# Reading a minibinder's interface with the PGDYG protein

The binder covers a mixed surface on the PGDYG protein of Roseateles asaccharophilus. Strands and loops present aromatic and aliphatic side chains among scattered charges, and a neighboring helix offers arginines. The binder, a 70-residue helical miniprotein, meets this surface with both helices and loops.

Target sequence: MSGPPVPLRFRARAEAGFVLSPAQYPALRRVRKRPVEVMVEPVLRPLQLQTPEGPLQLLPGDVILDDGDGRRWGMSRAQLMRRYDCLDPSGQRWRSRPLQAQALQPAQAFEVQLFLHQSALLQGQPDDWLLDYGDGSLGVVAGDVFALSYEILEESV

Starting binder: MREEVLAKAREYRSGLPPDERTARLFSRLSEKIRSAKSEEKLEEVAEVLEIWIDKDPDPSYLRALIAYLE

The two are predicted to dock like this:
């Protein structure tokens, strides 16, 4: 290896489909983000919700989510409907939709290029996971976040 | 332009549960958006946010946008 080493780099695509081939990457795993159940409260009057980055303004029609573990956050009802399924007729209990992906832990530093024309690079550390969502996009999930939030499905890719 | 990009970033952030790591990433992204000198980069950040705002949000995209604006 001469000069500075070329970093390991993966490239997102503009077209739908998996970017990574199991033939090229036999260590690919199928993974699923663990669903999260939340309780949902409607916002009836303008209010500010305290968050770690400061107050968040919520308007009537927005919702507050509560994970039962002391975390509360807000979003529009449209966002709730896009990301969660309602579990009961009262509209209070919701579950995040499961996300399946293929994933690879490269065990070395790596980069992910997000754009075809201009590089926006995700940086991956050796313990991080590269996720391939099957729509051309790629993501990097920190190793500790992956351990908490994702499960590896037992079947081969 | 900056205010529109900040609004899109806030909408993306609202899809993520609050924790200290995510809050730090959002605050840092907000700083980079406010200080960015390139209108082209801000437009590209807005396009990325628009494409991914409806996906299952992940903090890694905040890191990527921060790095892009650095």
């Amino acid at each position: 290896m001469s000069g500075p080493p070329v970093p390991l780099r993966f490239r997102a695509r503009a077209e739908a489909g998996f970017v990574l081939s199991p033939a090229q990457y036999p260590a690919l795993r199928r993974v699923r983000k663990r669903p999260v159940e939340v309780m949902v409260e409607p916002v009836l009057r303008p209010l500010q919700l305290q968050t770690p980055e400061g107050p968040l303004q919520l308007l009537p029609g927005d919702v507050i989510l509560d994970d039962g573990d002391g975390r509360r956050w807000g979003m529009s009802r449209a966002q709730l409907m896009r990301r969660y399924d309602c579990l009961d007729p009262s509209g209070q209990r919701w579950r995040s939709r499961p996300l399946q992906a293929q994933a690879l832990q490269p065990a070395q530093a790596f980069e992910v290029q997000l754009f075809l024309h201009q590089s926006a690079l995700l940086q991956g550390q050796p313990d991080d996971w590269l996720l391939d969502y099957g729509d051309g996009s790629l993501g990097v999930v920190a190793g500790d976040v992956f351990a908490l939030s994702y499960e590896i499905l037992e079947e081969s890719v | 332009m900056r205010e529109e990009v900040l609004a899109k970033a806030r909408e993306y952030r609202s899809g993520l549960p609050p924790d200290e790591r995510t809050a730090r990433l959002f605050s840092r992204l907000s700083e980079k958006i406010r200080s960015a000198k390139s209108e082209e980069k801000l437009e590209e950040v807005a396009e990325v946010l628009e494409i991914w705002i409806d996906k299952d949000p992940d903090p890694s995209y905040l890191r990527a946008l921060i790095a892009y604006l650095e």

All structures and binding outcomes here are computed predictions, not measurements. Each variant is made from, and compared with, the parent sequence, meaning the best design so far.

## Helix 3 and the loop after it

At first look, V48Y/D54K seems to hurt predicted binding. In the parent sequence, V48 rests against target F115, and D54 forms a salt bridge with target R82. Lysine would put like charges together, while tyrosine needs more room than valine. The variant has no reliable modelled pose, and either mutation could be responsible.

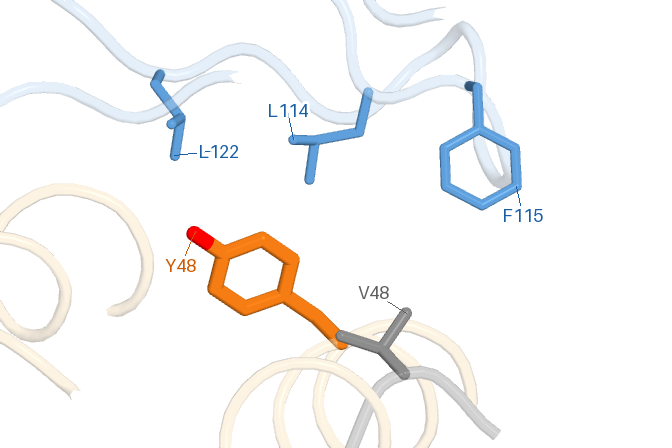
V48Y beside target L114, F115 and L122, with the old side chain gray, the new one orange and target residues blue. Only one of the repeated predictions is pictured each time, with dashes for its possible hydrogen bonds; a bond that most other predictions lack is treated as absent in the text.

Carrying W52Y, the binder is predicted to hold the target about as well as the parent sequence does. The tryptophan leans on target L114, whereas tyrosine lies against target L138 and hydrogen-bonds to its backbone. This looks like an even trade, and it is not kept.

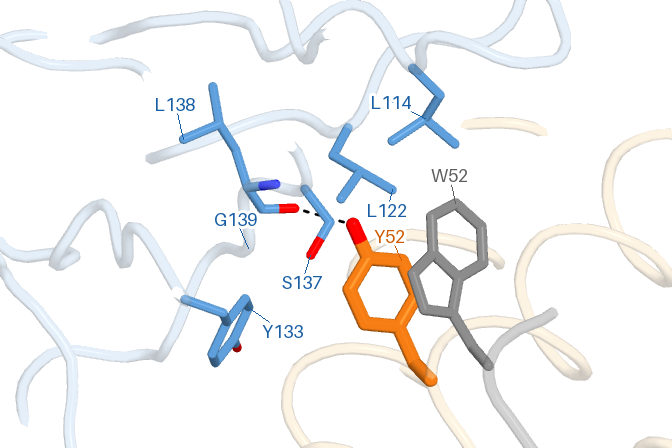
W52Y among target L114, L122, Y133 and L138.

Think of W52L as a predicted downgrade to binding. Leucine is hydrophobic enough to suit target L114, yet no dependable pose emerges. Since tyrosine is tolerated, the position may need the reach or flat face of an aromatic ring.

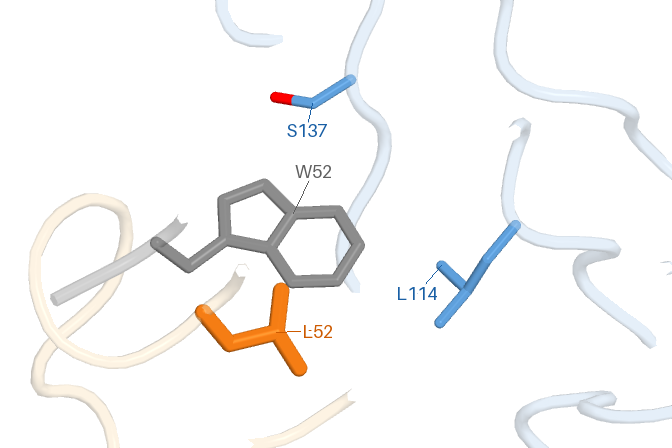
W52L with target L114 and S137.

## Helix 1 and the loop after it

R13E/R21Q is predicted to destabilize the complex. Binder R13 pairs with target E53, and binder R21 with target D144. The mutations reverse one charge and erase the other, and the binder's placement becomes uncertain. Poorer charge matching is plausible, though the two effects cannot be separated.

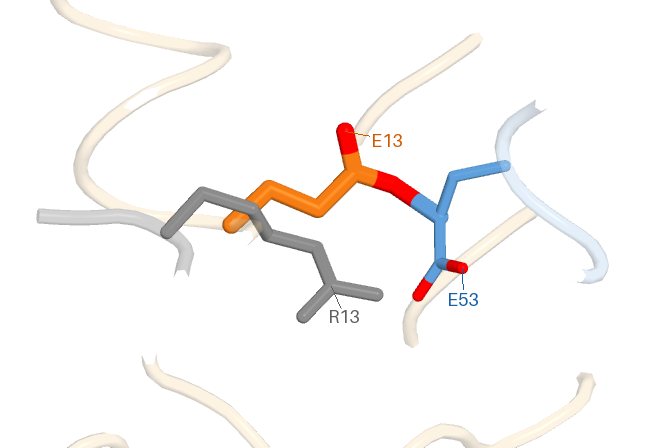
R13E near target E53.

Variant G15S/L16S is predicted to enhance affinity, and it becomes the parent sequence. Both positions only graze the target, before and after: 15 near target Q79 and R83, and 16 near target W73. Elsewhere, binder S14 gains a hydrogen bond to the backbone of target G74, and binder D54 settles against target R83. Binder R13 loses its salt bridge, and binder D56 and P57 lose some packing. The serines may act indirectly by reshaping the end of helix 1, but neither can be credited alone.

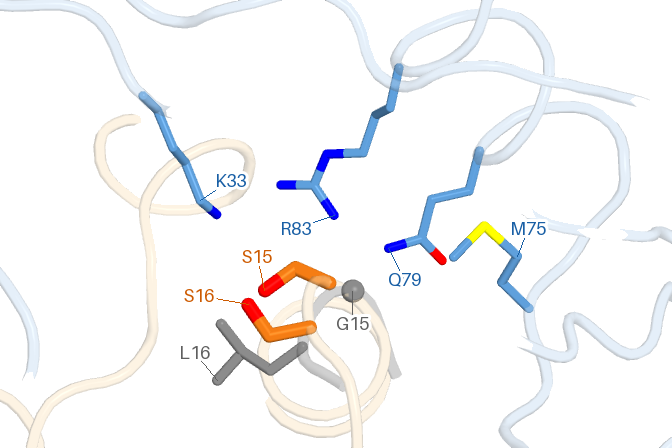
G15S/L16S with target K33, M75, Q79 and R83.

S15A seems neutral for predicted binding. Where serine only brushes the target, alanine makes a backbone hydrogen bond to target R83, and the binder's R13 salt bridge returns. The serine hydroxyl appears dispensable, but with no gain, S15 stays.

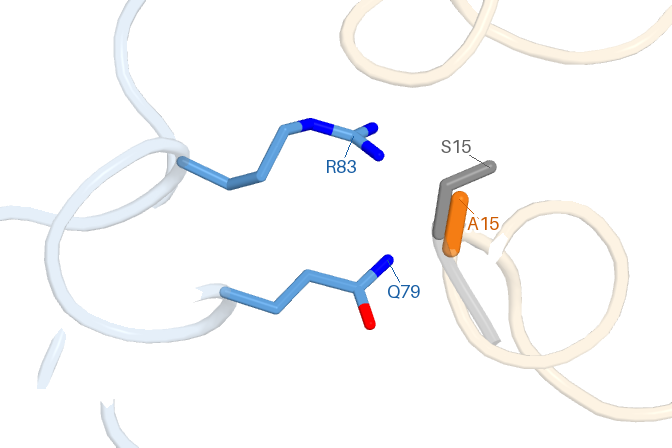
S15A beside target Q79 and R83.

With S14L/D19N, the modelled interaction is weaker than that of the parent sequence. Leucine reaches target L56, G74 and M75 but cannot make serine's hydrogen bond to the G74 backbone. Position 19 loses its faint contact with target E53. The missing hydrogen bond may matter, although D19N could also contribute.

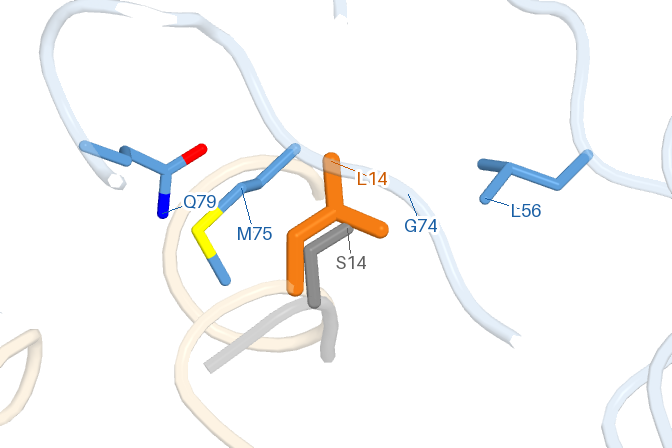
S14L among target L56, G74, M75 and Q79.

## Contacts across the loops and helix 4

Think of P18H/D54A as a large predicted downgrade. Binder P18 nestles against target P52, R72 and W73, and binder D54 lies against target R83. The variant replaces a compact, rigid ring and removes an acid beside the target's arginines. Either could explain why the model finds no convincing arrangement.

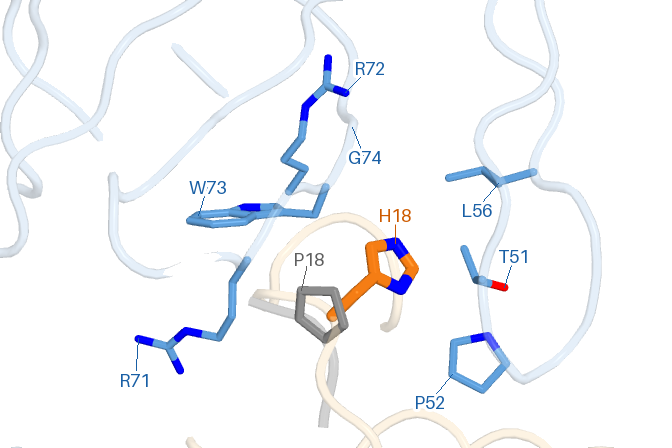
P18H near target P52, R71, R72 and W73.

L65K/Y68R is predicted to destabilize the complex severely, leaving no trustworthy pose. Neither of these helix 4 residues touches the target steadily in the parent sequence, so contacts do not explain it. Two new charges might disturb the binder's own packing.

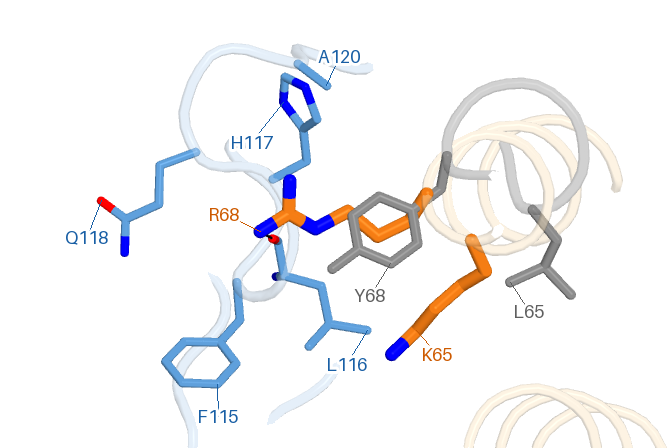
L65K/Y68R with target F115, L116, H117, Q118 and A120.

Variant P18E is predicted to lower affinity sharply, again without a settled pose. Here the loop mutation stands alone. Proline restrains the backbone and offers a nonpolar ring to target P52 and W73. Flexible, charged glutamate likely does neither job well.

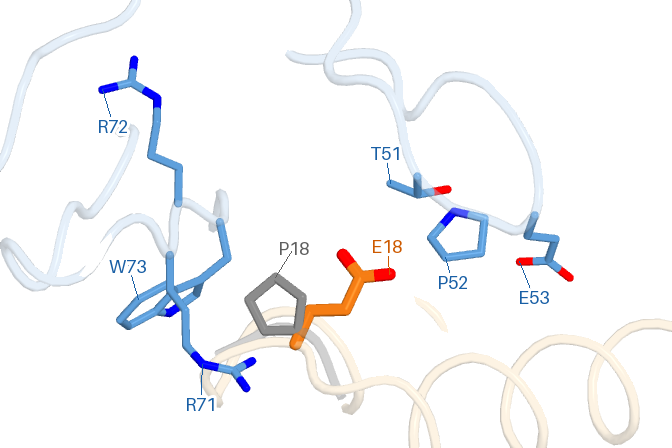
P18E near target P52, E53, R72 and W73.

## The ends of the helices

E11N/S14W seems to hurt predicted binding. Binder E11 forms a salt bridge with target R82 and a backbone hydrogen bond to target Q79, and asparagine keeps neither. Tryptophan spreads over target T51, L56 and W73, bonding to G74 through its backbone, while binder P18 loses contact with target P52. The lost charge and the added bulk are both candidate causes.

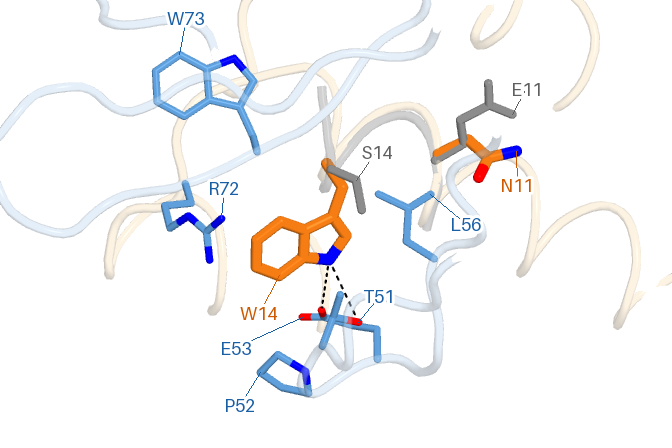
E11N/S14W near target T51, P52, E53, L56 and W73, with the old binder laid onto the new pose.

Carrying R10Q/L65R, the binder is expected to bind more weakly, and its position is poorly defined. Binder R10 only skims target L56, and L65 has no lasting target contact. Both unfavorable variants at 65 introduce a charge, hinting at a structural role for leucine, but neither isolates it.

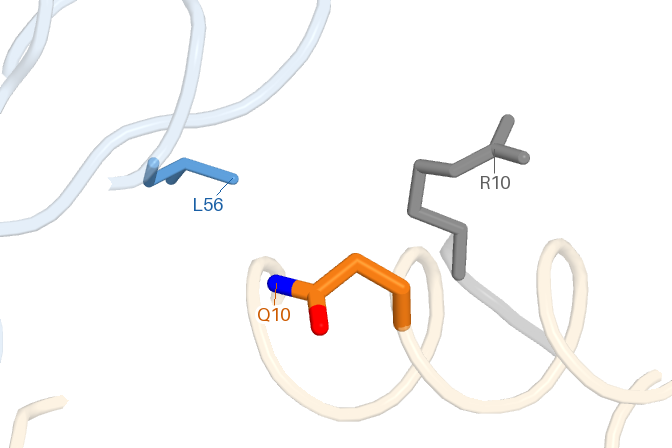
R10Q beside target L56.

Think of E44Y as a neutral mutation for predicted binding. On helix 3, glutamate has no steady partner, while tyrosine meets target L116, H117 and A120. Binder S14 meanwhile loses its packing against target M75. Extra contact need not improve a design, and E44 stays.

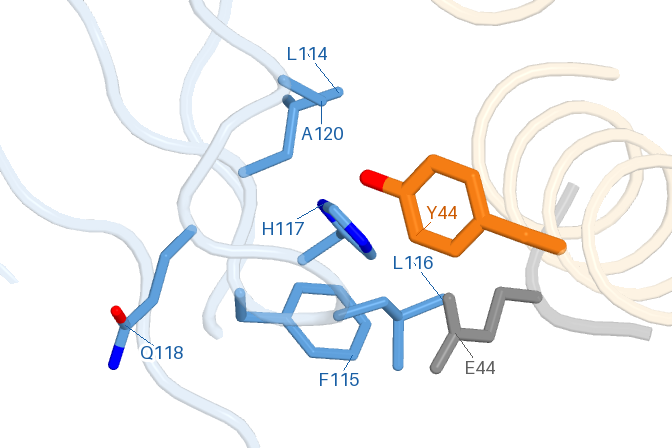
E44Y along target residues L114 to Q118 and A120.

R13Q leaves the modelled complex about as stable as before and is not kept. Arginine rests against target E53, which glutamine scarcely reaches. The positive charge seems optional in this parent sequence, consistent with a salt bridge that comes and goes between variants.

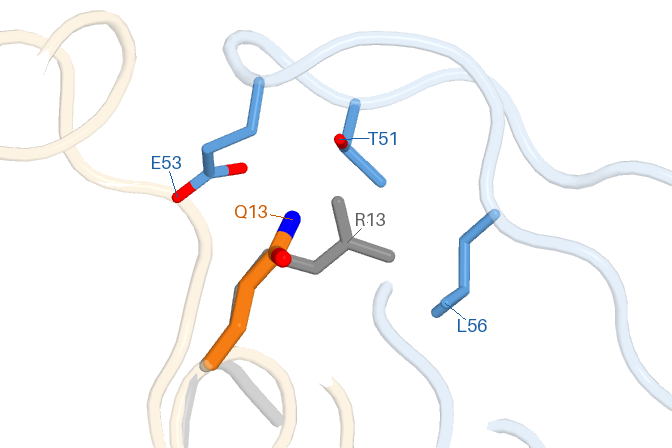
R13Q with target T51, E53 and L56.

## The target's leucine-rich strands and the helix 1 loop

Variant W52Y, now made alongside S15 and S16, is predicted to enhance affinity and joins the parent sequence. Tyrosine keeps tryptophan's contact with target L114 while adding packing and a backbone hydrogen bond at target L138. Earlier it exchanged one leucine for the other. Reaching both may explain the difference, suggesting that a mutation's value depends on its background.

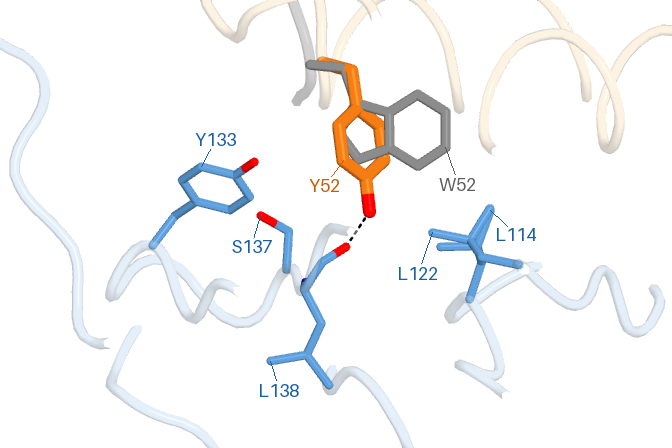
W52Y among target L114, L122, Y133, S137 and L138.

Y61K seems to make little difference to predicted binding and is not kept. This helix 4 tyrosine touches target L122 and G139 and hydrogen-bonds to target Y133. Lysine retains only the L122 contact, presumably through its hydrocarbon stem, so the ring and hydroxyl appear expendable.

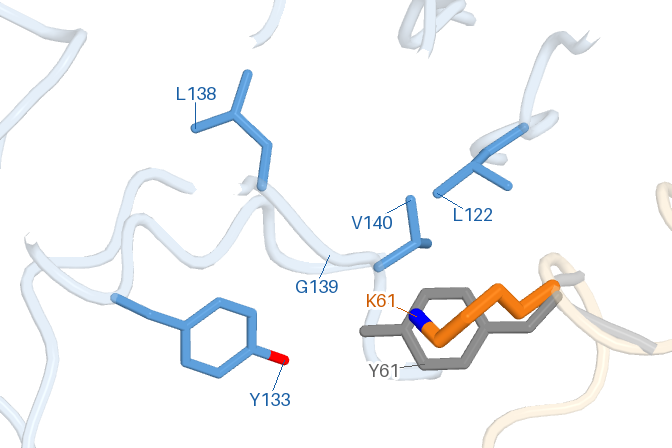
Y61K near target L122, Y133, G139 and V140.

With S16I, the predicted interaction is weaker than that of the parent sequence. Both side chains touch the target only lightly, but binder S14 loses its bond to the target G74 backbone, and binder R10 and R13 leave target L56. That bond is also absent in the starting design, with L16, so a bulky hydrophobic residue may shift this turn unfavorably.

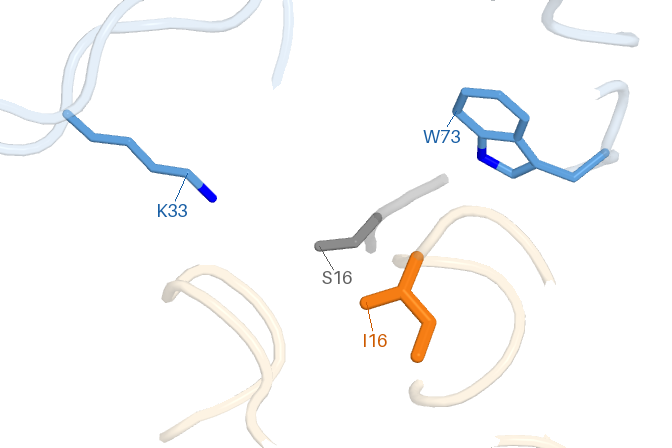
S16I beside target K33 and W73.

Think of P18S as a predicted downgrade. Serine hydrogen-bonds to target E53 but gives up proline's packing against target P52, R72 and W73. Binder R21 also loses its salt bridge to target D144. A polar contact apparently cannot replace the ring's fit and rigidity.

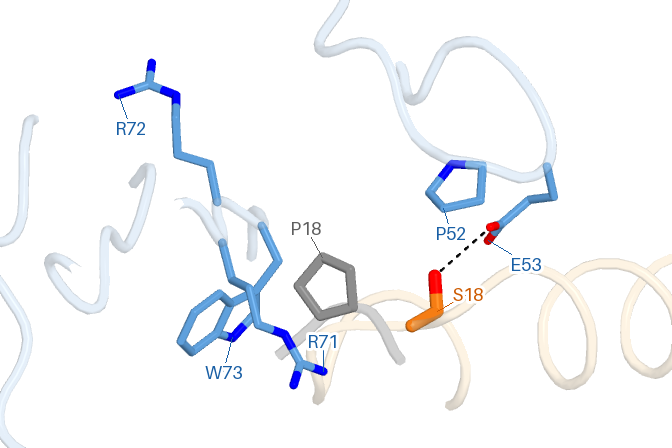
P18S among target P52, E53, R71, R72 and W73.

Y61L is predicted to stabilize the complex greatly and is kept. Like lysine, leucine retains only the contact with target L122. This time, binder D58 gains packing and a backbone hydrogen bond at target V140, and binder S60 meets target L122. Binder Y52 loses target L114, and binder R10 loses target L56. Because lysine brings no gain, removing the ring is probably not enough: a compact, nonpolar side chain may let helix 4 seat better.

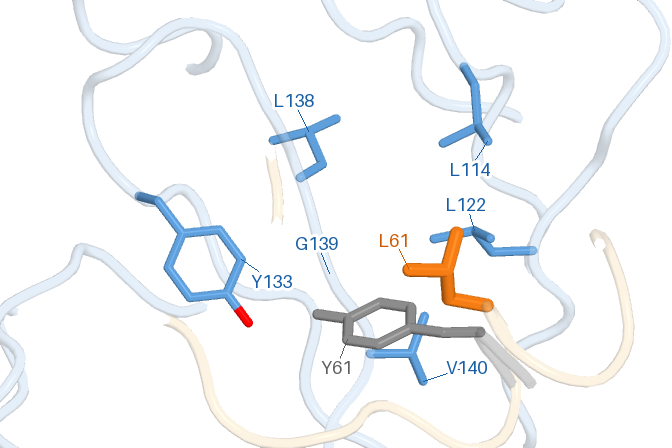
Y61L among target L114, L122, Y133, L138, G139 and V140.

## The whole interface

The best design carries G15S/L16S/W52Y/Y61L. It has a confidently modelled interface and is predicted to bind far better than the starting binder.

Final binder: MREEVLAKAREYRSSSPPDERTARLFSRLSEKIRSAKSEEKLEEVAEVLEIYIDKDPDPSLLRALIAYLE

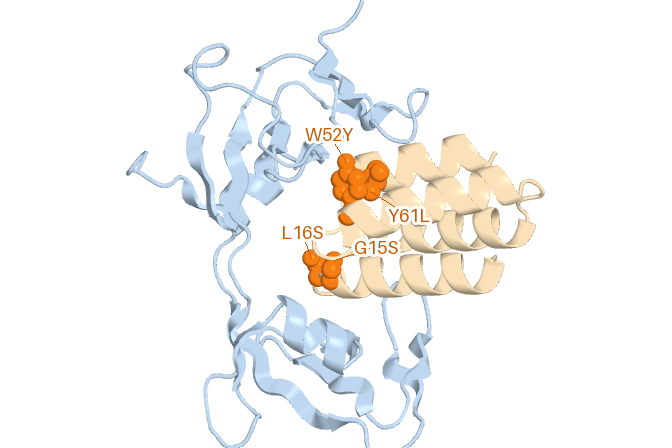
The final complex, with the target pale blue, the binder pale orange and side chains that differ from the start as orange spheres.

The predictions favor proline at binder position 18 against target P52 and W73, tyrosine at 52 reaching the target L138 backbone, and leucine at 61 against target L122. They also favor small residues at binder positions 14 to 16, with S14 bonding to target G74, though that evidence comes partly from paired mutations.

In the final model, binder E11, D54 and D56 pair with the target's basic R82, R83 and K33, while binder R21 and K55 pair with target D144 and D135. These charges look worth preserving, although none is tested alone. Binder positions 13 and 44 appear more forgiving.

The predictions argue against replacing binder P18, putting leucine at 52 or isoleucine at 16 and, less certainly, adding bulk at 14 or charge at 65. Overall, they favor side chains that let their neighbors sit well over those that simply touch more of the target.